Antibody Fv variants against an Acinetobacter bacteriophage protein

A phenylalanine on a beta strand, set among charged and aliphatic side chains, marked the site on the target, a bacteriophage protein from the Acinetobacter calcoaceticus/baumannii complex. All structures and binding effects were computed, and none was measured.

Target sequence: MLVFGYIETLDVIDSNGDKSQLEKCRIDSNEAVYTQGDLEGIHIGNMLIRTYSDGFTERFKIIGISGPTLIPGVKKIEVVEV

Starting Fv: VH: EVQLVESGAEVKKPGSSVKVSCKASGDTFSRRLTSWVRQAPGQGLEWMGGIIPYLGTPNYAQKFQGRVTITADESTSTAYMELSSLRSEDTAVYYCARKERQRTGGSREINAMIVWGQGTTVTVSS VL: QSALTQPASVSGSLGQSVTISCTGSSSNIGADGIVSWYQQHPGKAPNLMIYDSYRLSGVSNRFSGSKSGNTASLTISGLQAEDEADYYCSSLASLATYVFGGGTKLTVL

In silico complex, binder last:
């Protein structure tokens, strides 16, 4: 089973405005983020921020956190782009 | 194409409430941010708050916290803004606006507040 | 009182360029803020022209936006009569809150 392509790190903003990071992400659409990273402290309503090399950002609000996918170690985070 | 159609003009007395509706045509209502922005006569734009209907929990600008209630009805694709304890300074045009995706000339896709309702005039006078 | 400061008015002659500034703070425009520019003609809803540094579809390349530190700028080159309007900046900060500038009236001489 292949578990490559999870190389992005996203900034996380929690409900208190505190910043952290979620590592090992893959973003194929504006509806979900897939990650091998640790979800401790990450909850529905938190923000995920993707920053490109030119400084452009995409911002997502978490609307759901699904359990394991069919790929071991990979979790699905459902989002809406804000 | 998405269009936003707001409810008609309102004349209100101080101390009362007003509820403005914003009906969206097209799809994607549930997963798009709908914002409310007002503009008093001769004044600038003020963001009041917004809602992503799927989440159900609105965000409000601090200035309006406690007086504004923003809701959405997914069955009718309609957002609502209710402002209570009206004062004469609440006389304004109230716009709903929605984020939509658009491709730019450089192939970048943005999610921006592109679609605006026609505006609802609310007059608060004694 | 707006958290984003714009000049109340600017003017320029046909064919010239003008720049409209929008100054905020590290809590709104700073490195994290997404800045947009809107044009509003009298009696009309605002029309989004610039998102971040990107022009919306159909917006003339005479319009450009930039940001440095806590200040964003809208530059309009080759001024035309139809450019006479009110211009607003806005910022989306990291906590998903929006603020608008106070607006700038552009007069084309």
């Amino acid at each position: 089973m292949l578990v490559f392509g999870y190389i992005e790190t996203l900034d996380v903003i929690d409900s208190n405005g505190d910043k952290s990071q979620l590592e090992k992400c893959r973003i194929d659409s504006n509806e979900a983020v897939y990650t091998q990273g640790d979800l401790e402290g990450i909850h529905i309503g938190n923000m995920l921020i993707r920053t490109y090399s030119d400084g452009f950002t995409e911002r997502f609000k978490i609307i759901g956190i699904s359990g394991p996918t069919l790929i071991p170690g990979v979790k699905k985070i459902e989002v809406v782009e804000v | 194409e998405v269009q936003l159609v707001e409810s008609g003009a309102e004349v209100k007395k101080p101390g009362s409430s007003v509820k403005v509706s914003c009906k969206a045509s097209g799809d994607t209502f549930s997963r798009r941010l709908t914002s409310w922005v007002r503009q008093a006569p001769g004044q600038g734009l003020e963001w009041m708050g917004g809602i992503i209907p799927y989440l159900g929990t609105p965000n409000y600008a601090q200035k309006f916290q406690g007086r504004v209630t923003i809701t959405a009805d997914e069955s009718t694709s309609t957002a609502y803004m209710e402002l209570s304890s009206l004062r004469s300074e609440d006389t304004a045009v109230y716009y709903c606006a929605r984020k939509e995706r658009q491709r730019t000339g450089g192939s970048r896709e943005i999610n921006a507040m592109i679609v605006w309702g026609q505006g609802t005039t609310v007059t608060v006078s004694s | 009182q707006s958290a984003l400061t714009q000049p109340a008015s600017v003017s320029g002659s046909l064919g010239q360029s003008v720049t409209i500034s929008c100054t905020g703070s590290s809590s709104n425009i700073g490195a994290d803020g997404i800045v947009s520019w809107y044009q509003q003609h009298p009696g009309k809803a605002p029309n989004l022209m610039i998102y971040d540094s990107y022009r919306l579809s159909g917006v003339s390349n005479r319009f450009s936006g930039s940001k440095s530190g806590n200040t964003a700028s809208l530059t309009i080159s080759g001024l035309q009569a139809e450019d006479e309007a009110d211009y607003y900046c806005s910022s989306l900060a990291s906590l998903a809150t929006y603020v608008f500038g106070g607006g700038t009236k552009l007069t084309v001489l």

Numbering ran sequentially along each chain, with no antibody scheme. Each round was built on and compared with the template, the best design up to that point.

Round 1 combined heavy-chain R108G + light-chain I34V. In CDR-H3, R108 had formed a salt bridge with target D54 and lain against target F56, while I34 in CDR-L1 had touched target R59. The variant was predicted to bind less tightly than the template. It had no reliable pose from which to read contacts. Glycine could supply neither charge nor packing surface, a plausible cost, though the valine may have contributed.

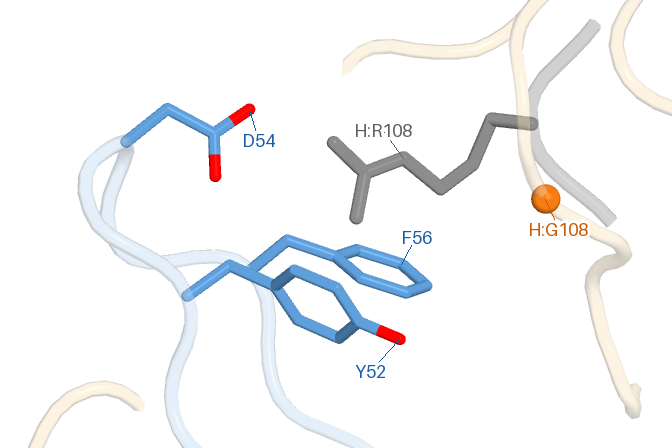
Heavy-chain R108G, overlaid on the earlier pose near target Y52, D54 and F56, with the old side chain gray, the new residue orange and target residues blue. Only one of the repeated predictions is pictured each time, with dashes for its possible hydrogen bonds; some don't hold up in repeat predictions, and the text doesn't count them.

Round 2 made two CDR-H2 substitutions, heavy-chain I52L + N59R. I52 had rested on target V80, and N59 had grazed target K61. The pair was a predicted setback, and its placement on the target was uncertain. Altered branching beside the valine or a positive charge near the lysine could have been responsible.

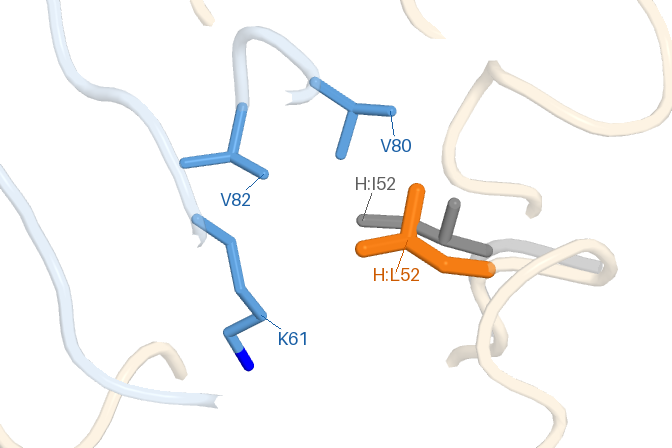
Heavy-chain I52L, overlaid on the earlier pose, with target K61, V80 and V82.

Round 3 tested heavy-chain N111R in CDR-H3. The asparagine had sat against target E81 and hydrogen-bonded to its backbone. Predicted affinity after the substitution was reduced, and no dependable binding mode emerged. Arginine was probably too long for a place where a short amide had reached the backbone.

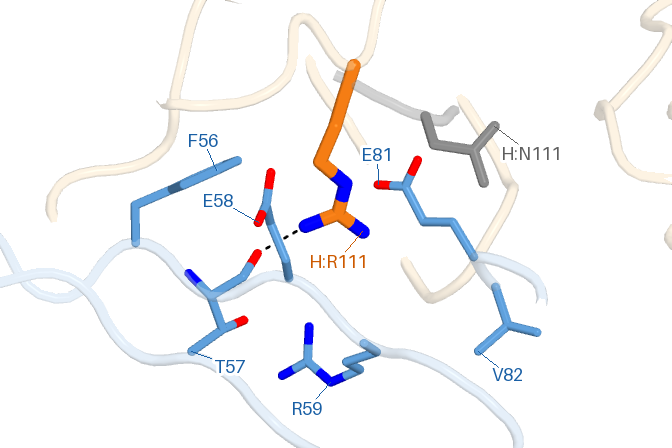
Heavy-chain N111R among target F56, T57, E58, R59, E81 and V82.

Round 4 paired heavy-chain K99I + light-chain I34Q. K99 in CDR-H3 had touched target V82 and hydrogen-bonded to its backbone, and I34 had contacted target R59. The computed effect on binding, judged against the template, was a reduction. The pose was unresolved. Isoleucine's side chain could not donate the lysine's hydrogen bond, but that possible cost was inseparable from the glutamine's effect.

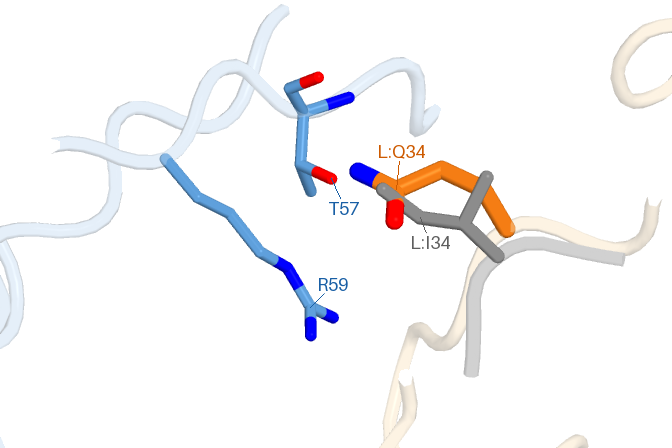
Light-chain I34Q, overlaid on the earlier pose, with target T57 and R59.

Round 5 tried heavy-chain G106E + N111R, both in CDR-H3. G106 had made no lasting target contact, whereas N111 had bonded to the backbone of target E81. Modelled against the target, the variant lost affinity and had no trustworthy pose. The arginine alone had already been unfavorable, and the added glutamate did not rescue it.

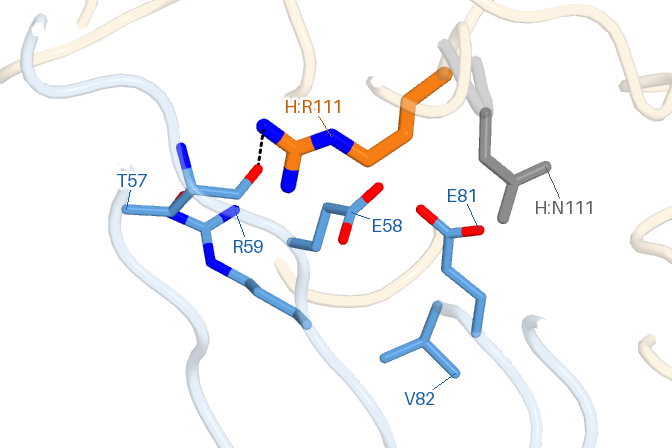
Heavy-chain N111R with target T57, E58, R59, E81 and V82.

Round 6 tested heavy-chain R101G. This CDR-H3 arginine had leaned on target N30 and formed a salt bridge with target E81. The variant was expected to bind less tightly than the template. Its contacts could not be assigned, but removal of the charge pair, perhaps with a looser loop, was a reasonable explanation.

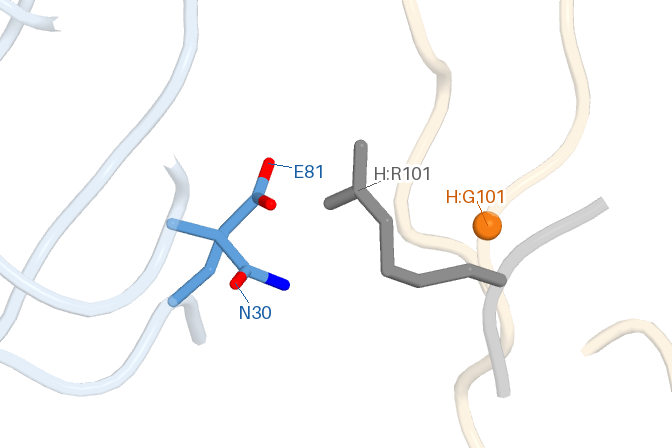
Heavy-chain R101G beside target N30 and E81.

Round 7 introduced heavy-chain R108F, replacing the arginine that had engaged target D54 and F56. The model rated it a likely setback and gave no firm placement. A ring could in principle pack on the target phenylalanine but could not pair with the aspartate, suggesting that bulk alone was insufficient here.

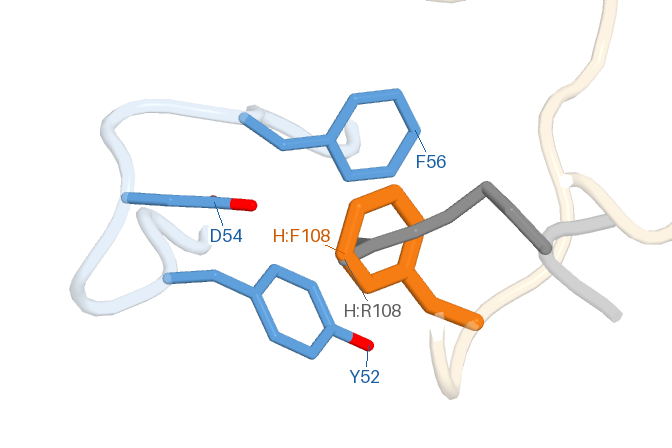
Heavy-chain R108F near target Y52, D54 and F56.

Round 8 tested light-chain A96E in CDR-L3, where the alanine had made no consistent target contact. Predicted affinity after the substitution was greatly improved. The glutamate packed against target M47 and formed a salt bridge with target K61, so its length and charge probably engaged a patch beyond alanine's reach. Elsewhere, heavy-chain R31 left target V80 for a salt bridge with target E31, and heavy-chain Y54 picked up V80. Heavy-chain L55 and K99 lost their packing on target I63 and V82, respectively. This variant replaced the starting Fv as the template.

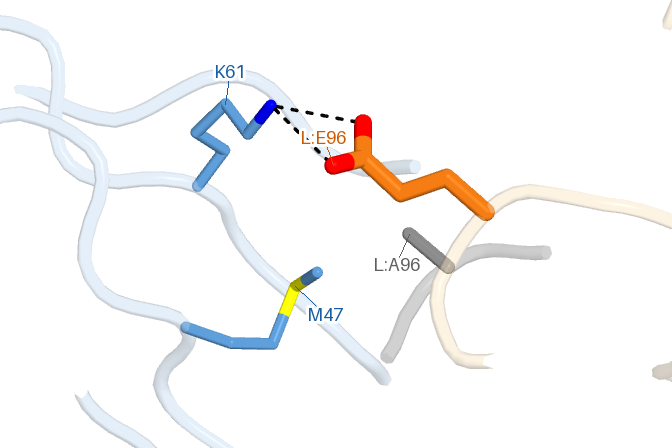
Light-chain A96E with target M47 and K61.

Round 9 made light-chain Y54I in CDR-L2. The tyrosine had lain against target F56 and hydrogen-bonded to target D54. The predicted effect on binding was a reduction, and the template stayed. Isoleucine still touched F56 but lacked the hydrogen bond, so the loss of the hydroxyl, the flat ring or both probably mattered.

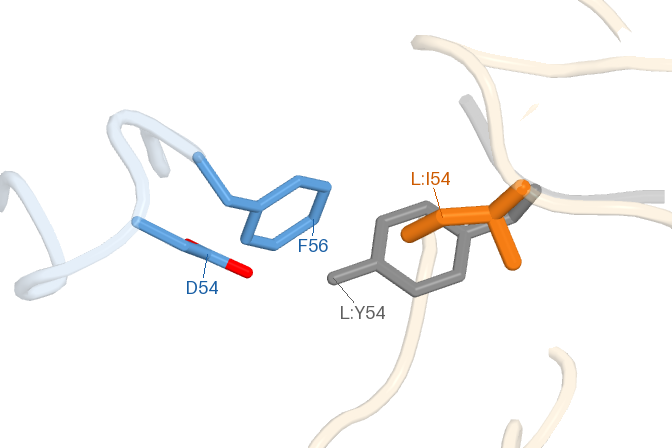
Light-chain Y54I beside target D54 and F56.

Round 10 combined heavy-chain T28N + E109Y. T28 in CDR-H1 had no persistent target contact, and E109 in CDR-H3 had only brushed target F56 and E58. The variant showed a computed gain in affinity and became the template. N28 remained out of contact, and Y109 brushed the same two residues. Heavy-chain N111 gained a hydrogen bond to the backbone of target V82, while heavy-chain Y54 left target V80 and light-chain Y54 lost its bond to target D54. Removing a negative charge near target E58 may have helped, but the contacts gave no clear explanation and neither substitution was tested alone.

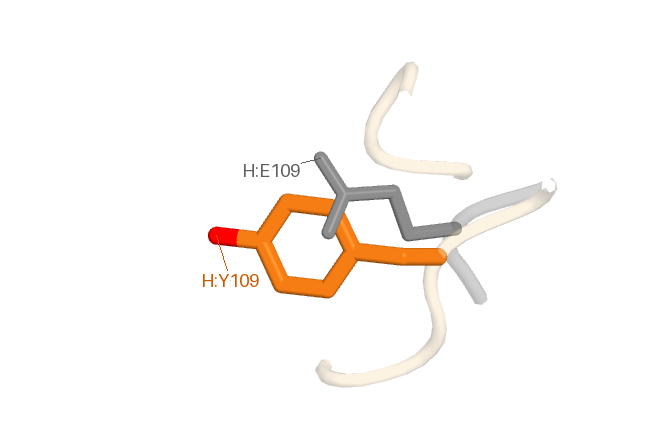
Heavy-chain E109Y, with no target residue near enough to be drawn.

Round 11 tested light-chain D52I in CDR-L2, where the aspartate had rested against target F56. The variant was predicted to bind about as well as the template and was not carried forward. Isoleucine kept that contact, heavy-chain Y54 regained target V80, and light-chain Y98 lost a hydrogen bond to target R59. The position seemed to accept either side chain, or the shifts cancelled.

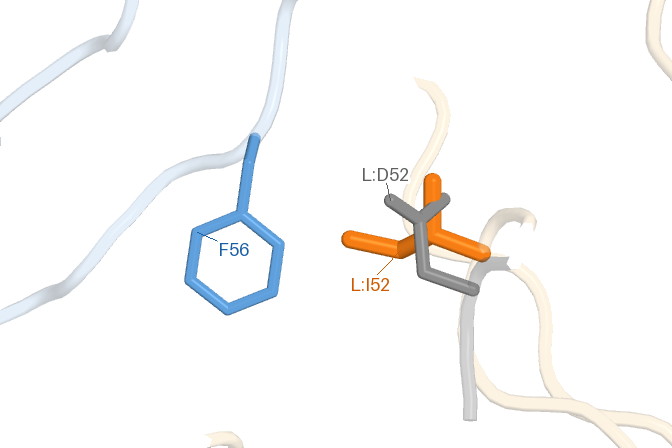
Light-chain D52I beside target F56.

Round 12 tried light-chain Y54G, at the tyrosine that still packed against target F56. It was a predicted setback and was dropped. Glycine made no stable target contact, and light-chain D52 now lay close to the similarly charged target D54. Since the template already lacked the tyrosine's hydrogen bond, this result and the earlier isoleucine pointed to the value of the ring itself.

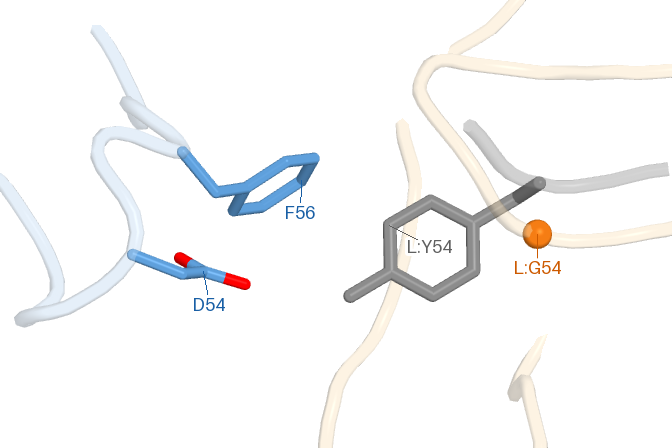
Light-chain Y54G near target D54 and F56.

Round 13 paired heavy-chain N111E + light-chain Y54F. N111 had touched target E81 and bonded to the backbone of target V82, and Y54 had contacted target F56. Modelled affinity after these substitutions was sharply reduced, so the template stood. E111 hydrogen-bonded to target N30 but lost the backbone bond and pressed its negative charge against E81, while F54 preserved the F56 contact. Repulsion and the lost bond seemed the likelier causes, although neither substitution was isolated.

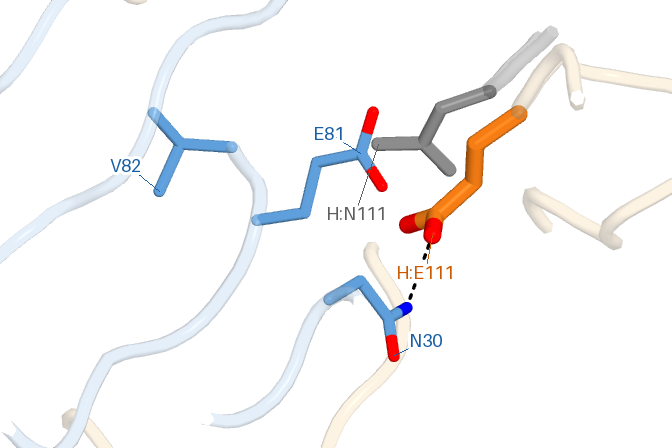
Heavy-chain N111E with target N30, E81 and V82.

Round 14 combined heavy-chain Y54I + light-chain D32Y. This Y54, in CDR-H2, had rested on target I63, and D32 in CDR-L1 had no regular target contact in the template. The computed effect on binding was an improvement, and both substitutions entered the template. I54 packed against target V80, while Y32 just reached target T57. Heavy-chain R31 regained V80 as heavy-chain I52 left it, and light-chain L95 gained contact with target M47. Better nonpolar packing around V80 and M47 was a plausible reason, with the credit belonging to the pair.

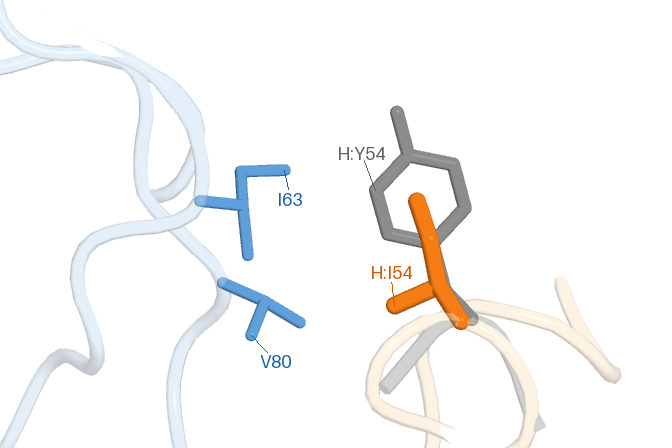
Heavy-chain Y54I with target I63 and V80.

Round 15 tested heavy-chain I52F + R108K. I52 had touched target V82, and R108 had lain against target Y52 and F56 while pairing with target D54. The variant showed a predicted loss in affinity and was set aside. Lysine kept the arginine's contacts, and F52 reached both target V80 and V82, but heavy-chain R31, I54 and L55 all lost V80. New contacts joined heavy-chain L55 to target I63, heavy-chain N111 to the backbone of target E81, and light-chain Y32 to target M47. The larger ring may have crowded its neighbors off V80, though a cost from lysine could not be excluded.

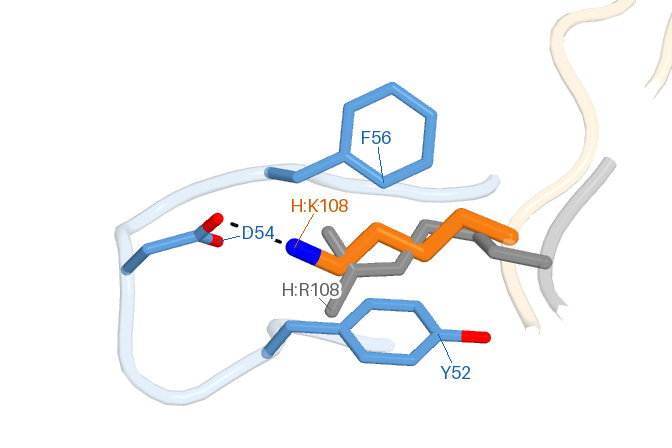
Heavy-chain R108K near target Y52, D54 and F56.

The best design was the round 14 variant, predicted to bind far better than the start, with a confidently modelled interface. It carried heavy-chain T28N + Y54I + E109Y and light-chain D32Y + A96E.

Final Fv: VH: EVQLVESGAEVKKPGSSVKVSCKASGDNFSRRLTSWVRQAPGQGLEWMGGIIPILGTPNYAQKFQGRVTITADESTSTAYMELSSLRSEDTAVYYCARKERQRTGGSRYINAMIVWGQGTTVTVSS VL: QSALTQPASVSGSLGQSVTISCTGSSSNIGAYGIVSWYQQHPGKAPNLMIYDSYRLSGVSNRFSGSKSGNTASLTISGLQAEDEADYYCSSLASLETYVFGGGTKLTVL

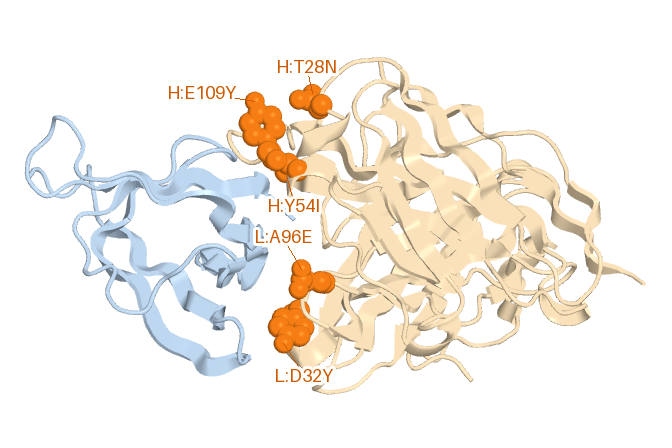
The whole final complex, with the target pale blue, the binder pale orange and side chains that differ from the start as orange spheres.

The predictions favored a binder that met the target's charges with opposite ones. The clearest case was glutamate at light-chain 96, which paired with target K61 and lay against target M47. Arginines were preferred at heavy-chain 101 and 108, facing target E81 and D54. Heavy-chain N111, a short neutral amide, bonded to the backbone of target V82, as did heavy-chain K99, while light-chain L92, L95 and Y98 held target R59.

The models also favored close packing on two nonpolar patches. Target F56 was surrounded by heavy-chain R108 and I110 and light-chain I34, Y51, D52 and Y54, with tyrosine preferred at light-chain 54 and isoleucine tolerated at light-chain 52. Target V80 and V82 suited aliphatic side chains at heavy-chain 52, 54 and 55, though that reading rested on contacts and paired substitutions. The predictions argued against glycine in place of the contacting arginines or light-chain Y54, phenylalanine at heavy-chain 108, and arginine at heavy-chain 111. Less certainly, they also disfavored an acid beside target E81 and a bulky ring at heavy-chain 52.